The target is a GntR family transcriptional regulator from Caldicellulosiruptor, or possibly one domain of it.

Target sequence: MIEFNPNVPIYLQVLEYLKKQIISGKIRPGEKLPSVREMAQKFNINPNTAQRVFQELEREGLSKTERGIGNFVTSDTKLIHDLKEKMAEKIIEDFILAMKEIGYDQQEILNLLNEKLNGEE

Starting minibinder sequence: SKRAALIQLNQDDDAEFSAVWNKAEAEADAKEAEAKRRLGGEELKRELKRIEEEKNDYVREKDDELMRRYAAKRAAILQ

Structure prediction before any mutation:
């Protein structure tokens, strides 16, 4: 069950979910996306809200609609790679701001990251 | 409460988009049916593409208006 944040329109939250699936490779370039009905059922949303999501995804160039067949992820792997980099940059910027907000300076952030990443080995 | 107002606002936003989409789809379907009765071959393919592009442009324009209007309403509630 997905809980939506009421401060953000539902269709934008579903859009962000799909974009992350595309950039992580869980939905591959050229792959068929779930149907409008499948998306509506998955998120318990109005089918027209699901259609709105696909309109926005196509506007951003991440998908193409083939009427009567379905929605497909773009084959433009450079566009997908560029989106992934942009999202990663945003995540890092937000992380740095949040860490500074609780009192970490640059070196302390670097030390903690190194410790956490090396602890995997 | 603000939470209840935001939920209702998001529902109103979705309902307005649904009305825009349903109207655009119905008009496109009627045009496509007429085109299929009148045209064939490459001429039909071109006309179907034109109808689809016209529908998408209309929906995009209307949704841009909705997004701006509902963003302003949301901001007023959250102030």
């Amino acid at each position: 069950m997905i809980e939506f944040n009421p401060n953000v329109p539902i269709y934008l939250q579903v859009l962000e979910y799909l974009k992350k699936q595309i950039i992580s490779g869980k939905i591959r370039p050229g792959e068929k996306l779930p149907s409008v009905r499948e998306m509506a059922q998955k998120f318990n949303i109005n089918p027209n809200t699901a259609q709105r999501v696909f309109q926005e995804l196509e506007r951003e160039g991440l998908s193409k609609t083939e009427r009567g067949i379905g929605n497909f992820v773009t084959s433009d792997t450079k566009l997908i790679h560029d989106l992934k980099e942009k999202m990663a940059e945003k995540i890092i910027e937000d992380f740095i701001l949040a860490m500074k907000e609780i009192g970490y300076d640059q070196q302390e952030i670097l030390n903690l990251l190194n410790e956490k990443l090396n602890g995997e080995e | 409460s603000k939470r209840a107002a935001l939920i209702q606002l998001n529902q109103d936003d979705d309902a307005e988009f649904s009305a825009v989409w349903n109207k655009a789809e119905a008009e496109a379907d009627a045009k496509e049916a007429e085109a299929k009765r009148r045209l064939g071959g490459e001429e039909l393919k071109r006309e179907l593409k034109r109808i689809e592009e016209e529908k998408n442009d209309y929906v995009r324009e209307k949704d841009d208006e909705l997004m701006r209007r509902y963003a302003a309403k949301r901001a007023a509630i959250l102030q």

Every structure and every effect on binding described here is a computer prediction, and none has been measured.

Round 1 makes the edit p.Ser18Gly in the binder's first helix, and the modelled interface improves greatly. The starting design has no reliable placement on the target, whereas the edited one docks with Gly18 just grazing target Asn48. Glycine has no side chain, so a plausible reading is that the helix needs to approach closely here and even serine gets in the way. This becomes the working design.

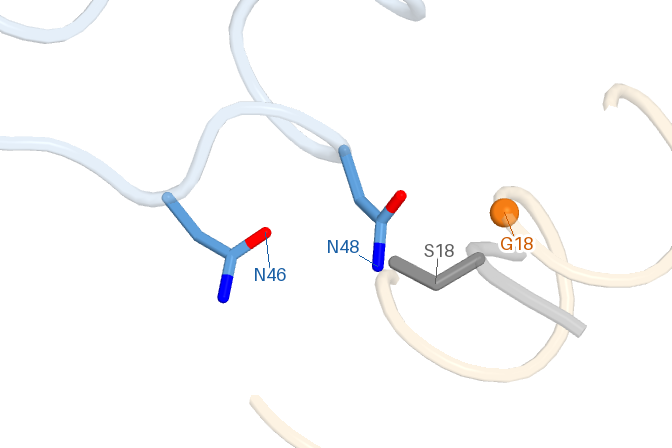
The edit p.Ser18Gly near target Asn46 and Asn48, with the old side chain in gray, the new residue in orange and target residues in blue. The close-ups each come from a single predicted structure, whose polar contacts are dashed; the description keeps to bonds found in a majority of the models.

Round 2 brings p.Arg60Asp to the second helix, and the result scores far above the working design. Binder Arg60 lies against target Arg59, putting positive charge beside positive charge. Asp60 still rests on that arginine, but forms a salt bridge with it and adds a hydrogen bond to target Gln55. Turning repulsion into attraction is the likely source of the gain. The working design now carries both Gly18 and Asp60.

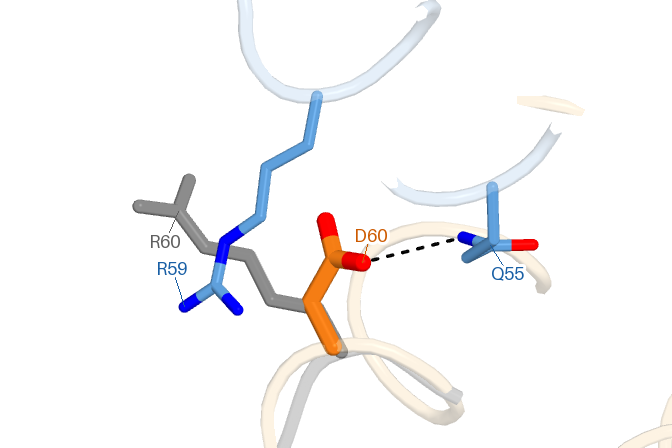
The edit p.Arg60Asp, with target Gln55 and Arg59.

In round 3, p.Gly18Thr is predicted to impair binding severely. Threonine presses against target Asn48, which glycine only brushes, and binder Asp60 loses its salt bridge to target Arg59. More contact is not always useful: both serine and threonine fare poorly here, suggesting that a side chain pushes the binder out of position. Gly18 stays.

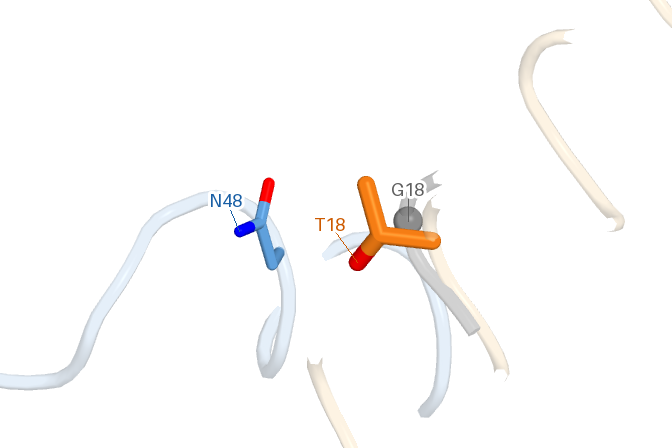
The edit p.Gly18Thr, with target Asn48.

Round 4 tries p.Glu32Asp in the first helix, and the modelled interface deteriorates sharply. Like glutamate, aspartate makes a salt bridge to target Arg67, and it also lies against that residue. Farther away, binder Arg3 and Leu6 give up target Pro6 to binder Ile7, binder Met67 leaves target Tyr11, and binder Asn10 and Tyr70 meet target Pro9. The shorter side chain may keep its salt bridge only by shifting the whole binder. Glu32 is retained.

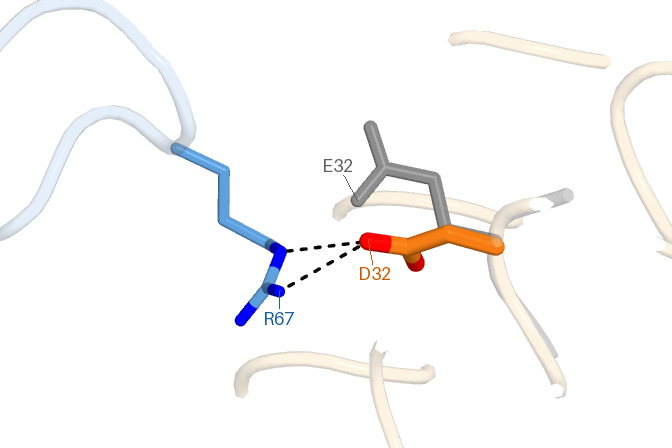
The edit p.Glu32Asp, with target Arg67.

The edit in round 5, p.Asp14Gln, is expected to hurt binding. From the first helix, Asp14 sits against target Thr49, hydrogen-bonds to it and forms a salt bridge with target Arg52. Glutamine keeps the hydrogen bond and reaches target Asn46 and Asn48, the latter through a backbone hydrogen bond. These additions apparently cannot replace the snug fit at Thr49 and the pairing with Arg52, and the working design keeps Asp14.

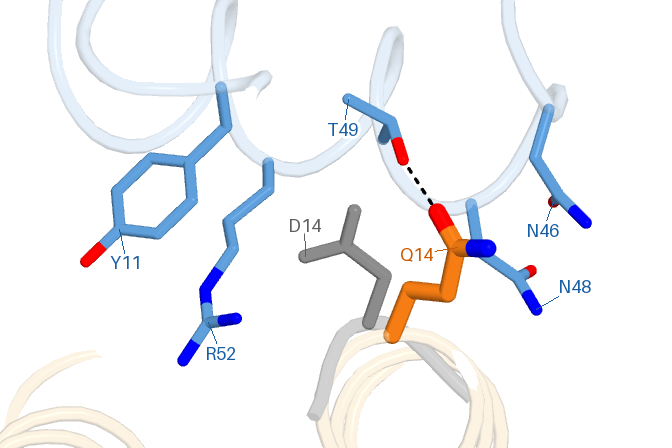
The edit p.Asp14Gln, with target Asn46, Asn48, Thr49 and Arg52.

With p.Leu66Asn in round 6, the binder scores far below the working design. Leu66, in the second helix, makes only glancing contact with target Arg52, and asparagine makes no lasting contact with the target. Elsewhere, binder Leu6, Asp60 and Met67 lose interactions with target Pro6, Arg59 and Tyr11, respectively. So faint a direct contact hardly explains the drop; leucine may instead help hold the binder's helices together. The edit is discarded.

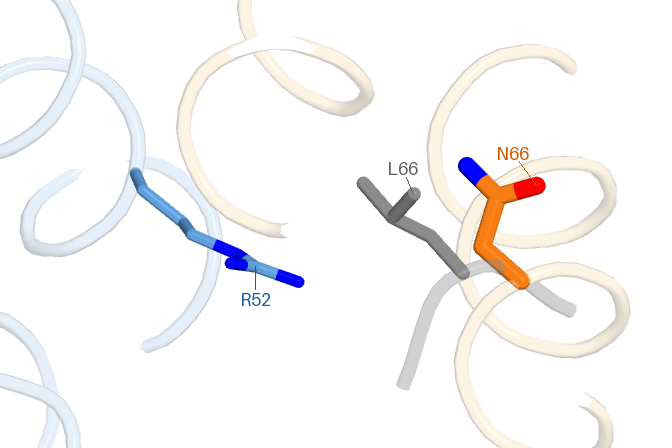
The edit p.Leu66Asn, with target Arg52.

Round 7 introduces p.Asn56Asp, also in the second helix, which is expected to hurt binding a great deal. Binder Asn56 hydrogen-bonds to target Gln55 and Glu58. Aspartate is almost the same shape and keeps the bond to Gln55, but it cannot donate a hydrogen bond and sets a negative charge beside Glu58. That repulsion probably drives the loss, which comes with rearranged contacts around target Pro6 and Pro9. Asn56 remains.

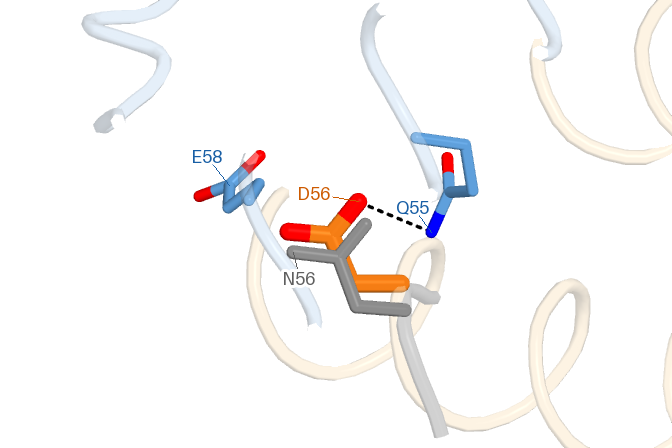
The edit p.Asn56Asp, with target Gln55 and Glu58.

Round 8's edit, p.Glu52Tyr, scores about level with the working design. Binder Glu52, in the second helix, rests on target Thr65 and Arg67 and forms a salt bridge with the latter, but it also sits near the like charge of target Glu58. Tyrosine gives up Arg67, lies against Glu58 and hydrogen-bonds to both Glu58 and Thr65. The gains and losses seem to cancel, and the edit is not carried forward.

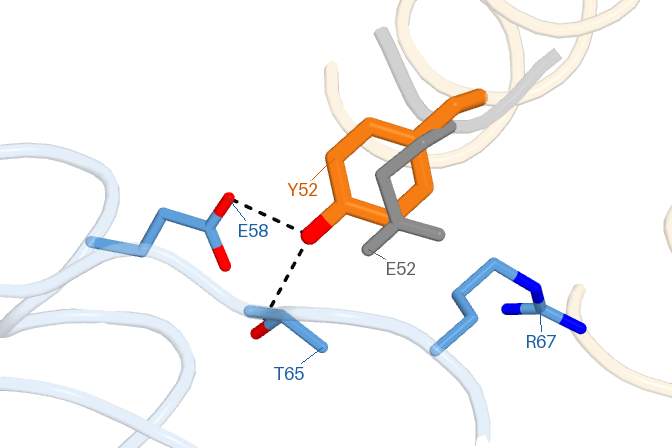
The edit p.Glu52Tyr, with target Glu58, Thr65 and Arg67.

Under p.Leu66Met in round 9, the modelled interface deteriorates markedly. Methionine loses leucine's light touch on target Arg52, while binder Leu6, Asp14 and Phe17 stop packing against target Pro6, Thr49 and Gln51, respectively. Methionine is hydrophobic, yet it fares poorly just as asparagine does. The direct contacts again explain little, but leucine's branched shape may be what keeps its neighbours in place. Leu66 stays.

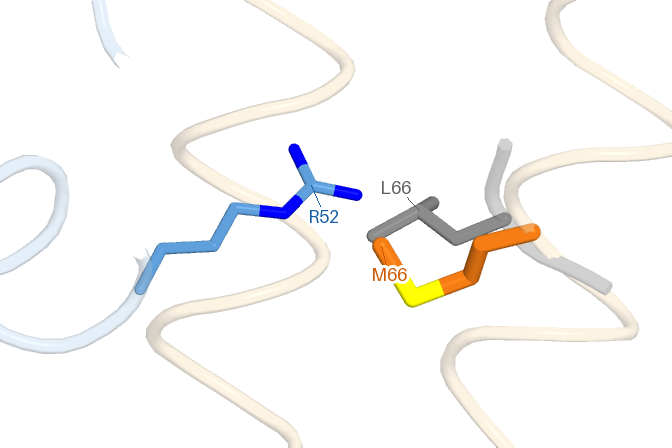
The edit p.Leu66Met, with target Arg52.

Round 10 tests p.Asp13Asn in the first helix, and it is predicted to impair binding. The salt bridge from Asp13 to target Arg52 becomes a hydrogen bond from a neutral amide. Binder Leu6 also slips off target Pro6 and Asn7, and binder Arg74 off target Pro9. Because the side chain's shape hardly changes, the missing charge is the likely cause. Asp13 is kept.

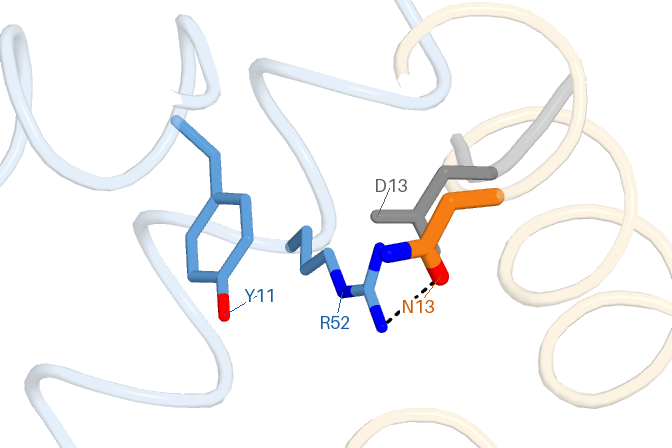
The edit p.Asp13Asn, with target Tyr11 and Arg52.

In round 11, p.Glu32Gln scores far below the working design. Glutamine has the reach of glutamate but lacks the charge for a salt bridge with target Arg67, and the binder no longer settles into a dependable position, so no new contacts can be read. Taken with the aspartate result, this suggests that binder position 32 needs both length and negative charge. The working design is unchanged.

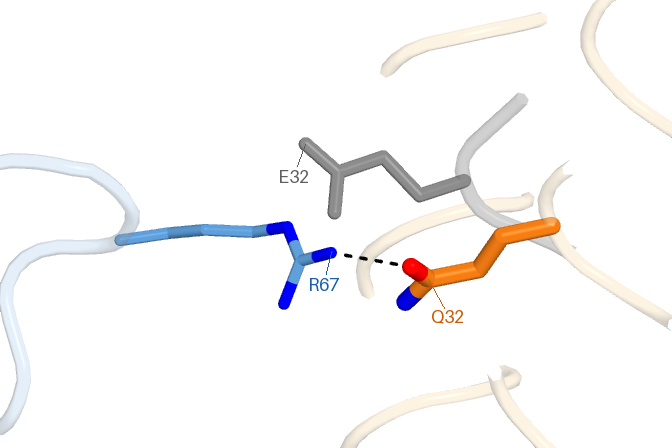
The edit p.Glu32Gln, with target Arg67.

Round 12 makes the edit p.Asn56His, with little predicted effect on binding. In place of asparagine's hydrogen bonds to target Gln55 and Glu58, histidine lies against both and hydrogen-bonds to Gln55, including through the backbone. Binder Glu53 gains a salt bridge to target Lys64, while binder Asp60 loses its own to target Arg59. Histidine, like asparagine, brings no negative charge toward Glu58, which may be why it is tolerated where aspartate is not. With no clear gain, Asn56 stays.

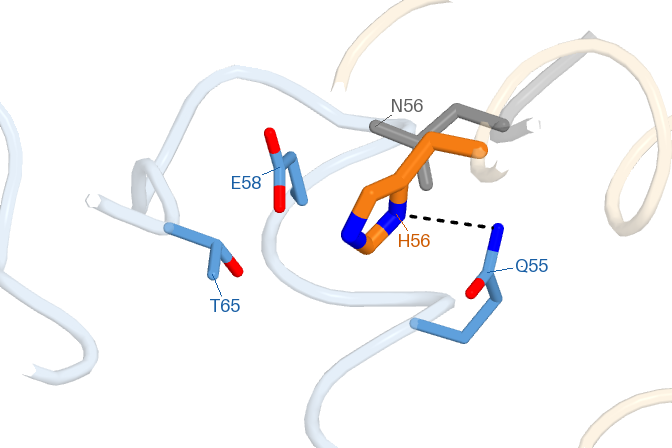
The edit p.Asn56His, with target Gln55, Glu58 and Thr65.

For round 13 the edit is p.Asp13Ala, and it is expected to hurt binding badly. Alanine loses the salt bridge to target Arg52 and has no persistent target contact. Binder Leu6 leaves target Pro6 and Asn7, and binder Asn10 loses its hydrogen bond to the Pro6 backbone; new contacts elsewhere, such as binder Asn22 with target Gln51, do not appear to compensate. The order at position 13 follows the chemistry, with a salt bridge ahead of a neutral hydrogen bond and no contact well behind. Asp13 remains.

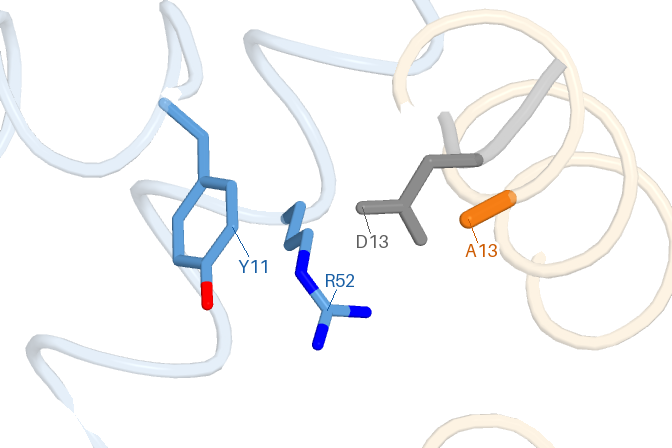
The edit p.Asp13Ala, with target Tyr11 and Arg52.

Round 14 applies p.Glu25Asp to the first helix, and the modelled interface is about as good as before. Either acid forms a salt bridge with target Arg67, and with aspartate here, binder Glu32 also comes to rest against that arginine. The shortening that is so costly at binder position 32 is tolerated at 25, presumably because Arg67 is within easy reach. The working design keeps Glu25.

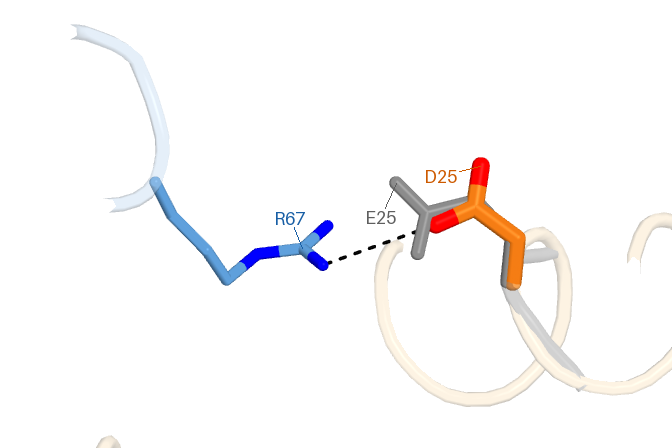
The edit p.Glu25Asp, with target Arg67.

In round 15, p.Phe17Met is predicted to impair binding drastically. The ring of Phe17, on the first helix, lies across target Gln51, Arg52 and Gln55, whereas with methionine the binder has no reliable docking position. Long polar side chains offer flat groups and carbon stems for an aromatic ring to rest on, and a slim, flexible methionine probably cannot cover the same surface. Phe17 is retained.

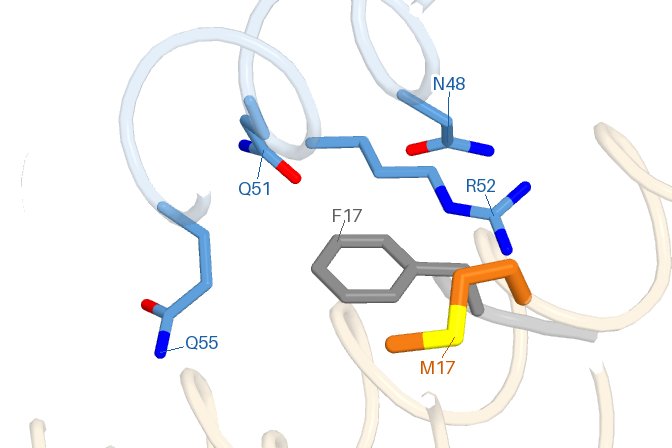
The edit p.Phe17Met, with target Asn48, Gln51, Arg52 and Gln55.

Round 16 tries p.Asp14Glu, which scores below the working design. Glutamate keeps the hydrogen bond to target Thr49 but loses the close packing there and, despite its charge, the salt bridge to target Arg52. Binder Asp60 also loses its bridge to target Arg59. Glutamine and glutamate are both a carbon longer than aspartate and both fall short, so this site appears to depend on length. Asp14 stays.

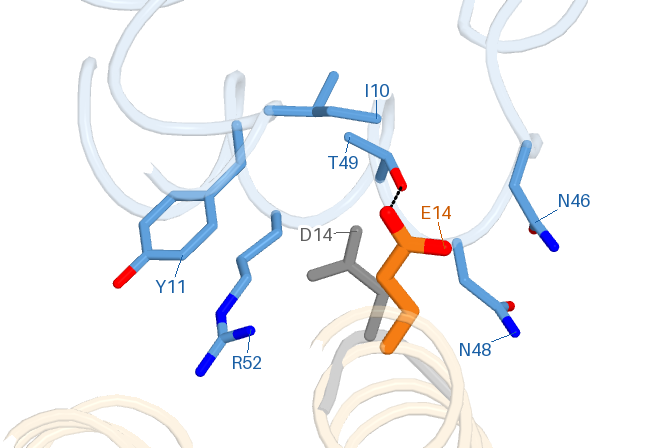
The edit p.Asp14Glu, with target Asn46, Asn48, Thr49 and Arg52.

The best design overall is the one from round 2, carrying p.Ser18Gly and p.Arg60Asp. It scores far above the start and has a confidently predicted interface.

Final sequence: SKRAALIQLNQDDDAEFGAVWNKAEAEADAKEAEAKRRLGGEELKRELKRIEEEKNDYVDEKDDELMRRYAAKRAAILQ

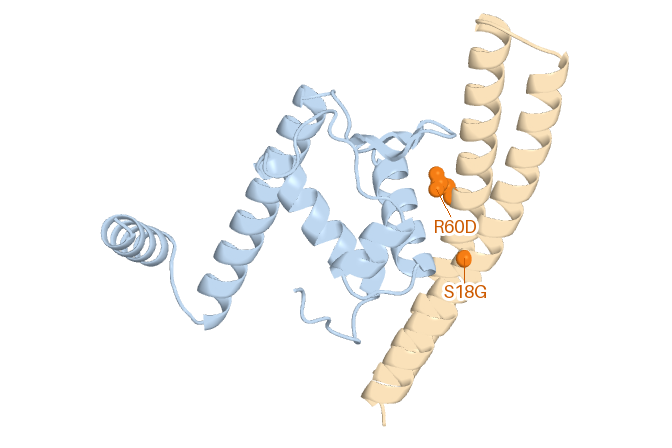
The final complex, with the target in pale blue, the binder in pale orange and the positions that differ from the start as orange spheres.

The predictions favor a binder that meets this target's arginines with well-placed acids. Target Arg52 pairs with binder Asp13, Asp14 and Asp63, target Arg59 with binder Asp60 and Asp64, and target Arg67 with binder Glu25, Asp29, Glu32 and Glu52. Reach matters as well as charge: binder position 14 prefers aspartate and 32 glutamate, while 25 accepts either and 52 can trade its acid for tyrosine. The models also favor aromatic Phe17 over target Gln51, Arg52 and Gln55, glycine at binder position 18 beside target Asn48, asparagine or histidine at 56, and leucine at 66, probably for an indirect reason. Binder Trp21 against target Gln51, and binder Arg3, Leu6, Asn10, Met67 and Arg74 along the target's Pro6 to Tyr11 stretch, extend the interface, though none of these is edited here. The predictions argue against a positive charge facing target Arg59, an acid at binder position 56 beside target Glu58, a side chain at 18, and neutral replacements for the acids at 13, 14 and 32.